# Side-chain replacements in an antibody Fv directed at a bacterial DUF2969 protein

The target was a bacterial DUF2969 domain-containing protein. Its site combined a helix bearing acidic and hydrophobic side chains with an N-terminal loop and nearby strand residues.

Target sequence: MSKKNKDIEVRVEEEKAQYNGANVLMNKLFIGKKEIGRVIPQNDKKFIIEIDGKQEGTAKNLDEAFETIIRQWNLSE

Starting Fv: VH: QVQLQESGAGLVKPSETLSLTCGVAGGSNGIPKWSWIRQPPGKGLEWIGEISNYGTANYNPSLKSRVTISVDTSKSQFSLKLSSVTAADTAVYYCARAVLLNLRPYAMDYWGQGTLVTVSS VL: DIQMTQSPSILSASVGDRVTITCRASQSIGSDLAWYQQKPGKAPTLVIYDASSLASGVPSRFSGTESGTEFTLTISSLQPDDFATYYCQQYKSYPRTFGQGTKLEIK

Predicted complex (target, then binder):
């Protein structure tokens, strides 16, 4: 727990992109202007989690992926 | 500005399914959870459950076998179905938005006006 | 399930009074506690979140505190608009649970 004087909002942006030659609908998570992670769908049950340009694992759905990114952000401060 | 409005039948027969829809106006930039809460006349609030924009739902265990919450983001709507109702399910039903505040689990910052659903023969 | 126990059930007070409403969690919830105000025939509205943070548009006479598993809502000088029922709610874990309510009435 560091600071608690201001409300911090996470913003989600969807982006059509190519990943390994396939068109995907990528989700990027932001706090202010800082991208804190992104989610790259592979299929209905597999979503790649990237933080700071590195794969941090996979998730079974978008909610699990978002929660993982937010949890990692909270741990880093 | 987010505005929520409940709609659906106000009278449901015992053993049938209660069905409500919540319309959402004003959009949301965060990661919301769309919640259903009920309040029997003259009594306190009971959390029914919630759903994310991406389809993950969590239900009150007391109702889990009878409840389904769904979301349709293309229509800016989410819904409640509660099966096999009895008189005990008579209540005012509210929809609400919960969002991360300070990156913490969700408080409900916007509520609909509520709609009374009566279960009666 | 985490039980939330509010006291008192009914509180009678006059305009200008300082009042305190208490909510106790059956286990640790950290600061994951909200207070809601509900007037008859209306939906609840958020007053306090994160145990002590004032929701947008809420007058500064409202405040919240925590000590262990005990949480308080204080109104420093009651106004006519403050007579309502107040609910606490934990959001640490599922299911989300509410206290049974405190009705704040005019004396």
């Amino acid at each position: 727990m560091s600071k608690k004087n201001k409300d911090i909002e996470v913003r989600v942006e969807e982006e059509k992109a190519q990943y390994n030659g396939a068109n995907v609908l990528m989700n990027k998570l932001f706090i202010g202007k800082k991208e804190i992670g992104r989610v790259i769908p592979q299929n209905d049950k597999k979503f790649i989690i990237e933080i700071d340009g590195k794969q941090e694992g996979t998730a079974k759905n978008l909610d699990e992926a978002f929660e993982t990114i937010i949890r990692q952000w909270n741990l880093s401060e | 500005q987010v505005q929520l409005q409940e709609s659906g039948a106000g009278l449901v027969k015992p053993s049938e399914t209660l069905s409500l829809t919540c319309g959402v106006a004003g959009g949301s930039n965060g990661i919301p959870k769309w919640s259903w809460i009920r309040q029997p006349p003259g009594k306190g609030l009971e959390w029914i459950g919630e759903i994310s924009n991406y389809g993950t739902a969590n239900y009150n265990p007391s109702l889990k076998s009878r409840v389904t919450i769904s979301v349709d983001t293309s229509k800016s709507q989410f819904s409640l179905k509660l099966s096999s109702v009895t008189a005990a399910d008579t209540a005012v039903y509210y929809c609400a938005r919960a969002v991360l505040l300070n990156l913490r689990p969700y408080a409900m910052d916007y509520w609909g006006q509520g709609t009374l659903v009566t279960v009666s023969s | 399930d985490i039980q939330m126990t509010q006291s008192p059930s009914i509180l009678s007070a006059s305009v200008g009074d300082r009042v305190t409403i208490t909510c106790r969690a059956s286990q640790s919830i950290g600061s994951d506690l909200a207070w809601y105000q509900q007037k008859p025939g209306k939906a609840p509205t958020l007053v306090i979140y994160d145990a002590s943070s004032l929701a947008s548009g809420v007058p500064s006479r409202f405040s919240g505190t925590e000590s262990g598993t005990e949480f308080t809502l204080t109104i420093s000088s009651l106004q006519p608009d403050d007579f309502a029922t107040y609910y606490c709610q934990q959001y640490k874990s599922y299911p989300r649970t509410f206290g049974q309510g405190t009705k704040l009435e005019i004396k």

All structures and binding effects described here were computed, and none was measured. Residues were numbered sequentially along each chain, not by an antibody scheme.

In the starting model, heavy-chain CDR-H2 gathered around target D63, while heavy-chain I31 and L103 lay against largely hydrophobic surfaces. Each design was compared with the baseline, the best design up to that point.

## Heavy-chain G55R

In the G55R variant, predicted recognition of the target was intact. The CDR-H2 glycine had only grazed target D63, and arginine found no stable partner. A hydrogen bond from light-chain Y49 to target D7 disappeared without evident cost. The starting Fv remained the baseline.

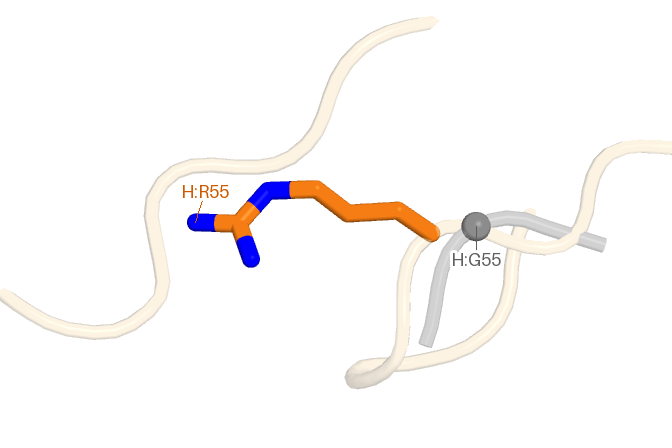
Heavy-chain G55R, with the old residue gray and the new one orange; target residues, blue in these close-ups, were too distant to draw here. The close-ups each come from a single predicted structure, whose polar contacts are dashed; the text follows the consensus of the predictions, so the two can differ.

## Heavy-chain Y54R

Y54R gave a large loss in predicted affinity and was discarded. The CDR-H2 tyrosine had rested against target L62, D63 and F66, whereas the arginine variant could not be placed reliably. A flexible, charged side chain probably substituted poorly for a ring on this mostly hydrophobic patch.

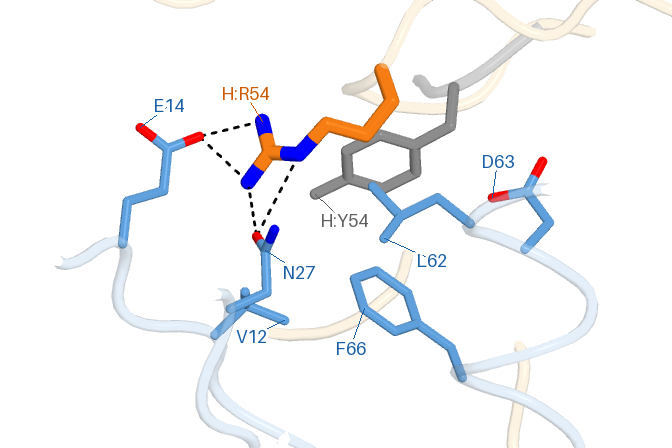
Heavy-chain Y54R with target V12, E14, N27, L62, D63 and F66.

## Heavy-chain L101F

The L101F variant brought neither gain nor loss in modelled binding and was not kept. In CDR-H3, leucine had brushed target D7 and I8, and phenylalanine settled against D7. Laying a nonpolar ring on an aspartate apparently offered little.

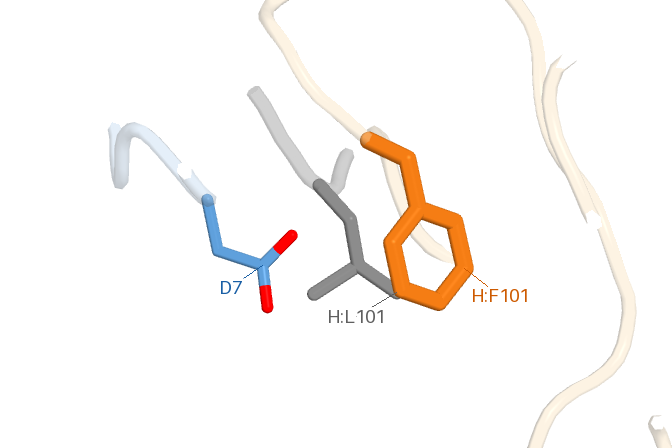
Heavy-chain L101F beside target D7.

## Heavy-chain L100R

L100R was a gain for predicted binding and entered the baseline. Leucine at this CDR-H3 position had packed against target I70. Arginine preserved that contact and added a salt bridge to target E67. Its aliphatic stem and positive tip probably suited these neighbours, one hydrophobic and one acidic, a helical turn apart.

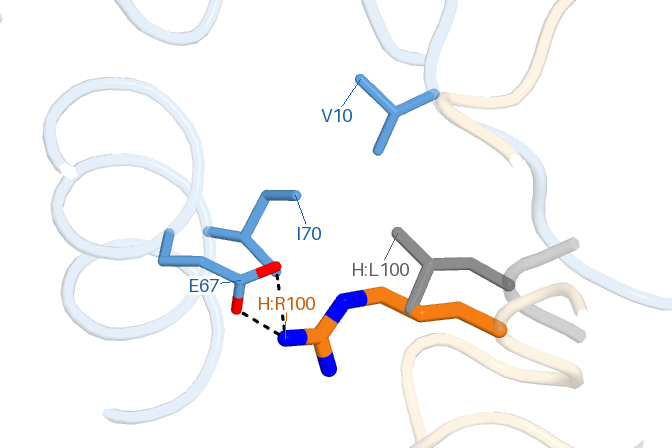
Heavy-chain L100R with target V10, E67 and I70.

## Heavy-chain Y54F

In the Y54F variant, computed recognition was poorer, so tyrosine stayed. Phenylalanine retained the contacts with target L62 and F66 but no longer met D63. The two side chains differ only by a hydroxyl, which suggested that this group helped at the polar edge of the patch.

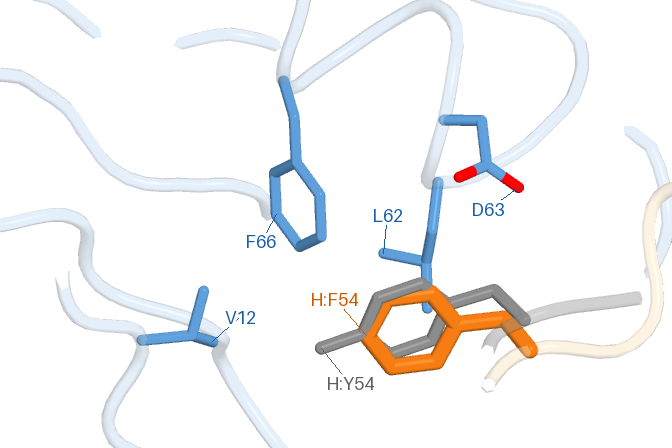
Heavy-chain Y54F with target V12, L62, D63 and F66.

## Heavy-chain Y106W

Y106W left predicted affinity level with the baseline and was not adopted. The CDR-H3 tyrosine had formed a hydrogen bond to target E67, which tryptophan scarcely reached. That bond may have been dispensable because heavy-chain R100 also engaged E67.

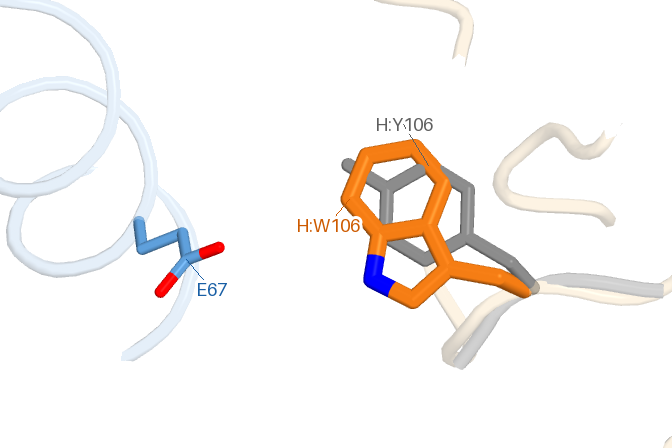
Heavy-chain Y106W beside target E67.

## Heavy-chain Y54Q

The Y54Q variant was dropped, as it was predicted to bind far worse. Tyrosine's packing against target L62, D63 and F66 gave way to an uncertain binding arrangement. Neutral glutamine thus fared like arginine, pointing to loss of the aromatic ring as the likely shared cause.

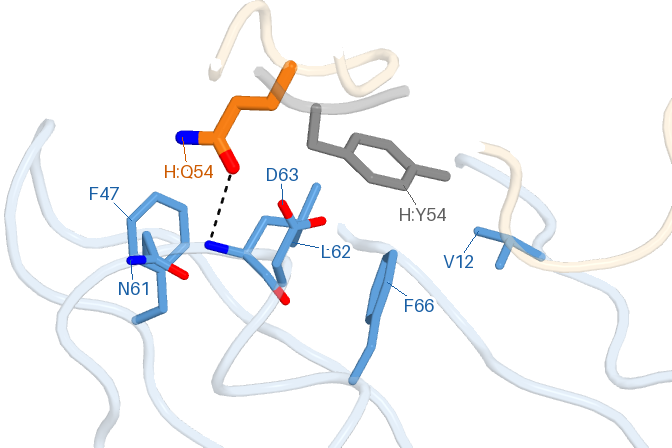
Heavy-chain Y54Q with target V12, F47, N61, L62, D63 and F66.

## Heavy-chain R100Y

R100Y was a loss for modelled binding, and arginine was retained. Tyrosine maintained neither the salt bridge to target E67 nor the packing against I70, and a backbone hydrogen bond between heavy-chain G30 and target V10 also vanished. A rigid, uncharged ring seemed unable to fill either of arginine's roles.

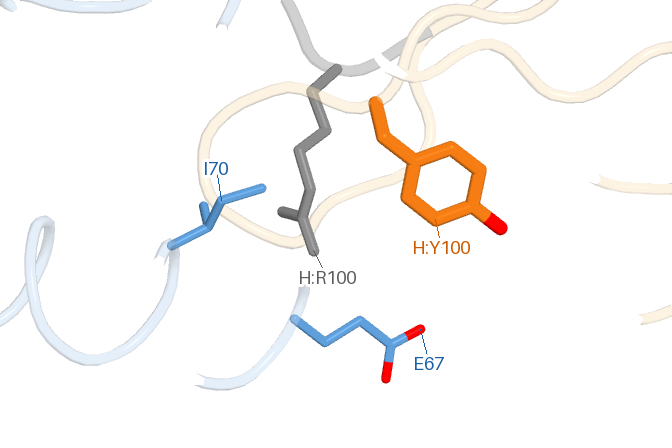
Heavy-chain R100Y with target E67 and I70.

## Heavy-chain R100L/Y106W

In the R100L/Y106W variant, predicted recognition was far poorer, and the baseline stood. The pair removed arginine's salt bridge and tyrosine's hydrogen bond to target E67, and no dependable complex emerged. Separately, leucine at position 100 had carried a smaller penalty and Y106W essentially none, so the two E67 contacts may have covered for each other.

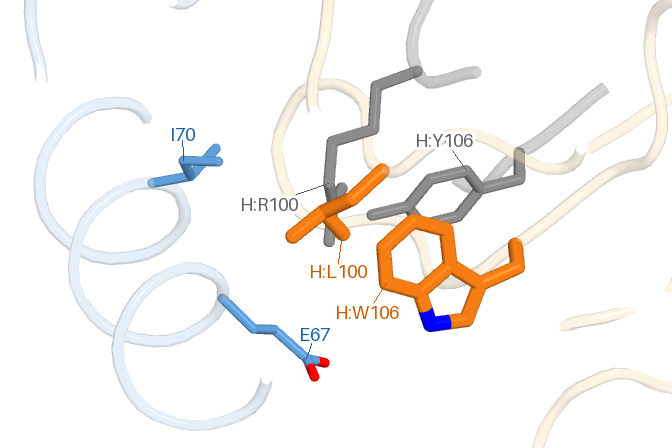
Heavy-chain R100L/Y106W with target E67 and I70.

## Heavy-chain T56N

T56N produced about the same computed affinity and was not carried forward. Like threonine, asparagine at this CDR-H2 position hydrogen-bonded to target D63 and packed against it, suggesting that either small donor could serve. Heavy-chain Y54 lost its D63 contact, so that loss alone probably did not explain the Y54F result.

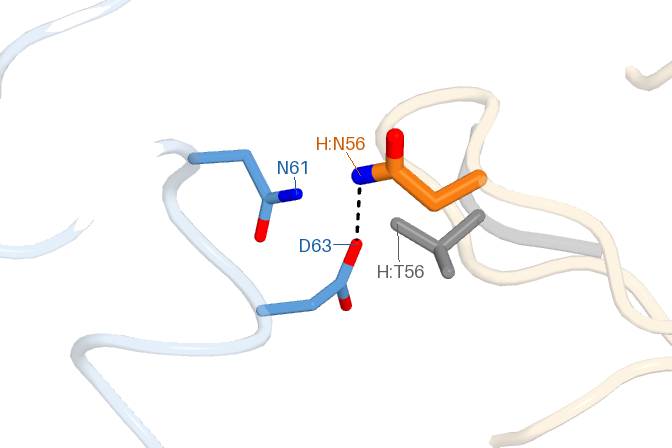
Heavy-chain T56N with target N61 and D63.

## Heavy-chain R100G

The R100G variant was rejected, with much weaker binding expected. Glycine had no side chain to pair with target E67 or cover I70, and the Fv's position on the target became uncertain. Added flexibility in CDR-H3 may have compounded the loss.

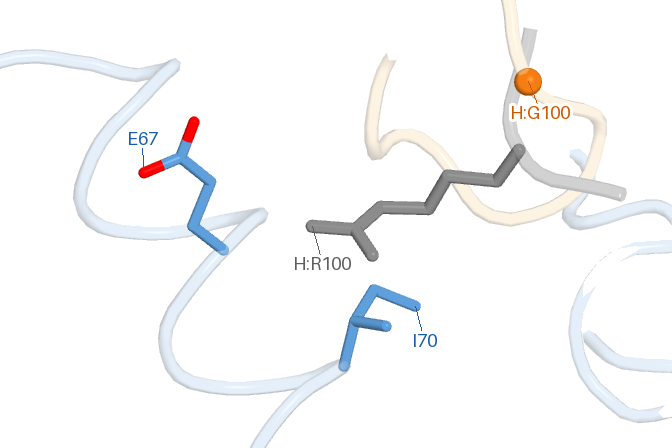
Heavy-chain R100G with target E67 and I70.

## Light-chain Y49D

Y49D was a loss for predicted binding and was set aside. The framework tyrosine had hydrogen-bonded to target D7, while the aspartate variant yielded no trustworthy model of the complex. Because that bond had been lost harmlessly in the heavy-chain G55R design, repulsion between the two aspartates was a more plausible cause.

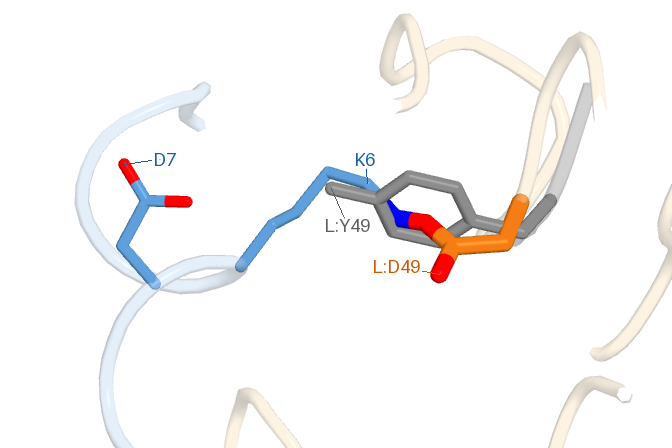
Light-chain Y49D with target K6 and D7.

## Heavy-chain G55R/light-chain A55Y

In the G55R/A55Y variant, modelled recognition was better, and both replacements joined the baseline. Heavy-chain position 55 gave up its marginal contact with target D63, and light-chain position 55, in CDR-L2, had no lasting target contact before or after. Elsewhere, heavy-chain Y106 gained packing against target E67, suggesting an indirect effect. G55R had been neutral on an earlier baseline and A55Y was not examined alone, so the gain could be assigned only to the pair.

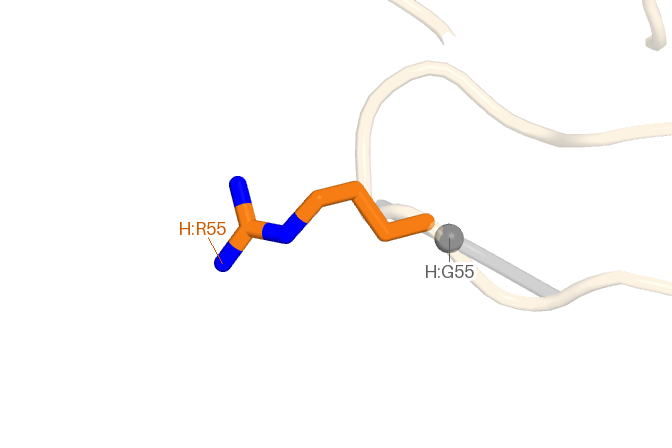
Heavy-chain G55R from the paired design, with no target residue near enough to draw.

## Heavy-chain Y106W on the G55R/A55Y baseline

Y106W again gave parity in predicted affinity, and tyrosine was kept. Here tyrosine had both hydrogen-bonded to target E67 and packed against it, whereas tryptophan only skimmed it. Even this fuller contact appeared expendable with heavy-chain R100 present.

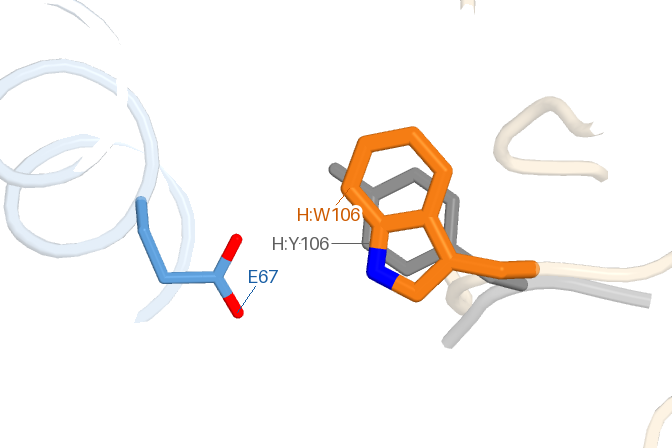
Heavy-chain Y106W next to target E67.

## Light-chain Y91S

The Y91S variant was predicted to bind far better and became the baseline. Neither tyrosine nor serine at this CDR-L3 position held a persistent target contact, but several heavy-chain contacts changed. Heavy-chain I31 regained packing against target V10, and heavy-chain L103 against target W73, both seen in the starting model. Heavy-chain N102 gained a hydrogen bond to the backbone of target I8, while heavy-chain Y106 lost its hold on target E67. Removing a bulky ring may have let the heavy-chain loops settle differently, although the contacts did not establish a mechanism.

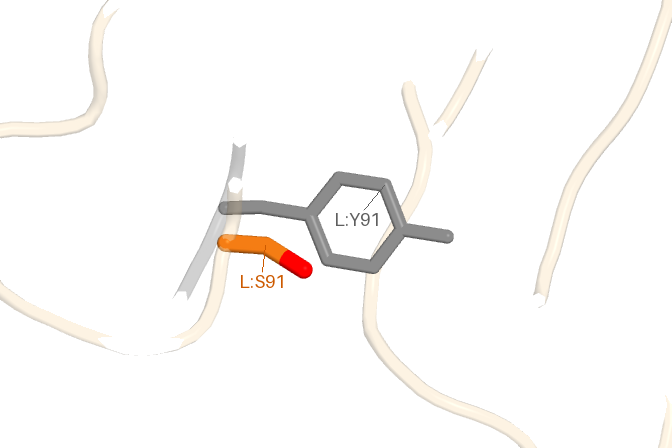
Light-chain Y91S, with no target residue within drawing distance.

## Heavy-chain G55R/L100R with light-chain A55Y/Y91S

The best design overall carried these four replacements. Its predicted binding was far better than that of the starting Fv, and its interface was modelled with confidence.

Final Fv: VH: QVQLQESGAGLVKPSETLSLTCGVAGGSNGIPKWSWIRQPPGKGLEWIGEISNYRTANYNPSLKSRVTISVDTSKSQFSLKLSSVTAADTAVYYCARAVRLNLRPYAMDYWGQGTLVTVSS VL: DIQMTQSPSILSASVGDRVTITCRASQSIGSDLAWYQQKPGKAPTLVIYDASSLYSGVPSRFSGTESGTEFTLTISSLQPDDFATYYCQQSKSYPRTFGQGTKLEIK

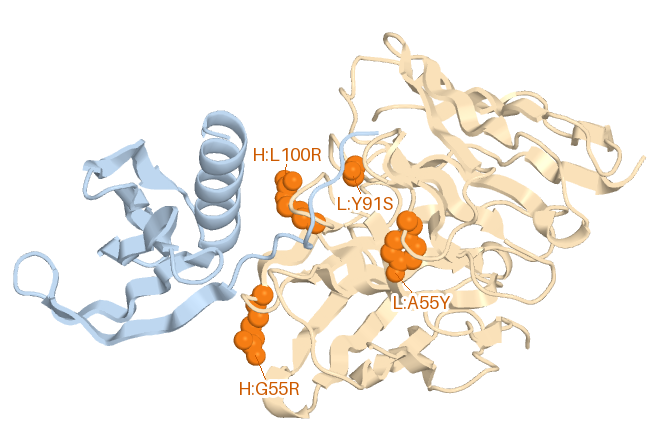
The whole final complex, with the target pale blue, the Fv pale orange and side chains differing from the start as orange spheres.

## What the predictions favored

Along the target helix, the predictions favored side chains that combined hydrophobic packing with a polar or positive group. Heavy-chain position 100 did best with arginine, which spanned target E67 and I70. Heavy-chain position 54 did best with tyrosine against target L62, D63 and F66. Target D63 also received a salt bridge from heavy-chain K33 and hydrogen bonds from heavy-chain S52 and T56, the last replaceable by asparagine.

The rest of the final interface rested on positions that were not varied. Heavy-chain N29, G30 and N102 hydrogen-bonded to the target loop at E9, V10 and I8, respectively. Heavy-chain I31 supplied aliphatic packing against target V10, V12 and F66. Heavy-chain L103 did the same against target I8, V10, I31 and W73, and its backbone hydrogen-bonded to target N74.

Outside the direct contacts, the models favored serine over tyrosine at light-chain position 91, as well as heavy-chain R55 paired with light-chain Y55. They argued against removing the ring or hydroxyl of heavy-chain Y54, placing leucine, tyrosine or glycine at heavy-chain position 100, leaving target E67 without a partner, and setting an aspartate near target D7.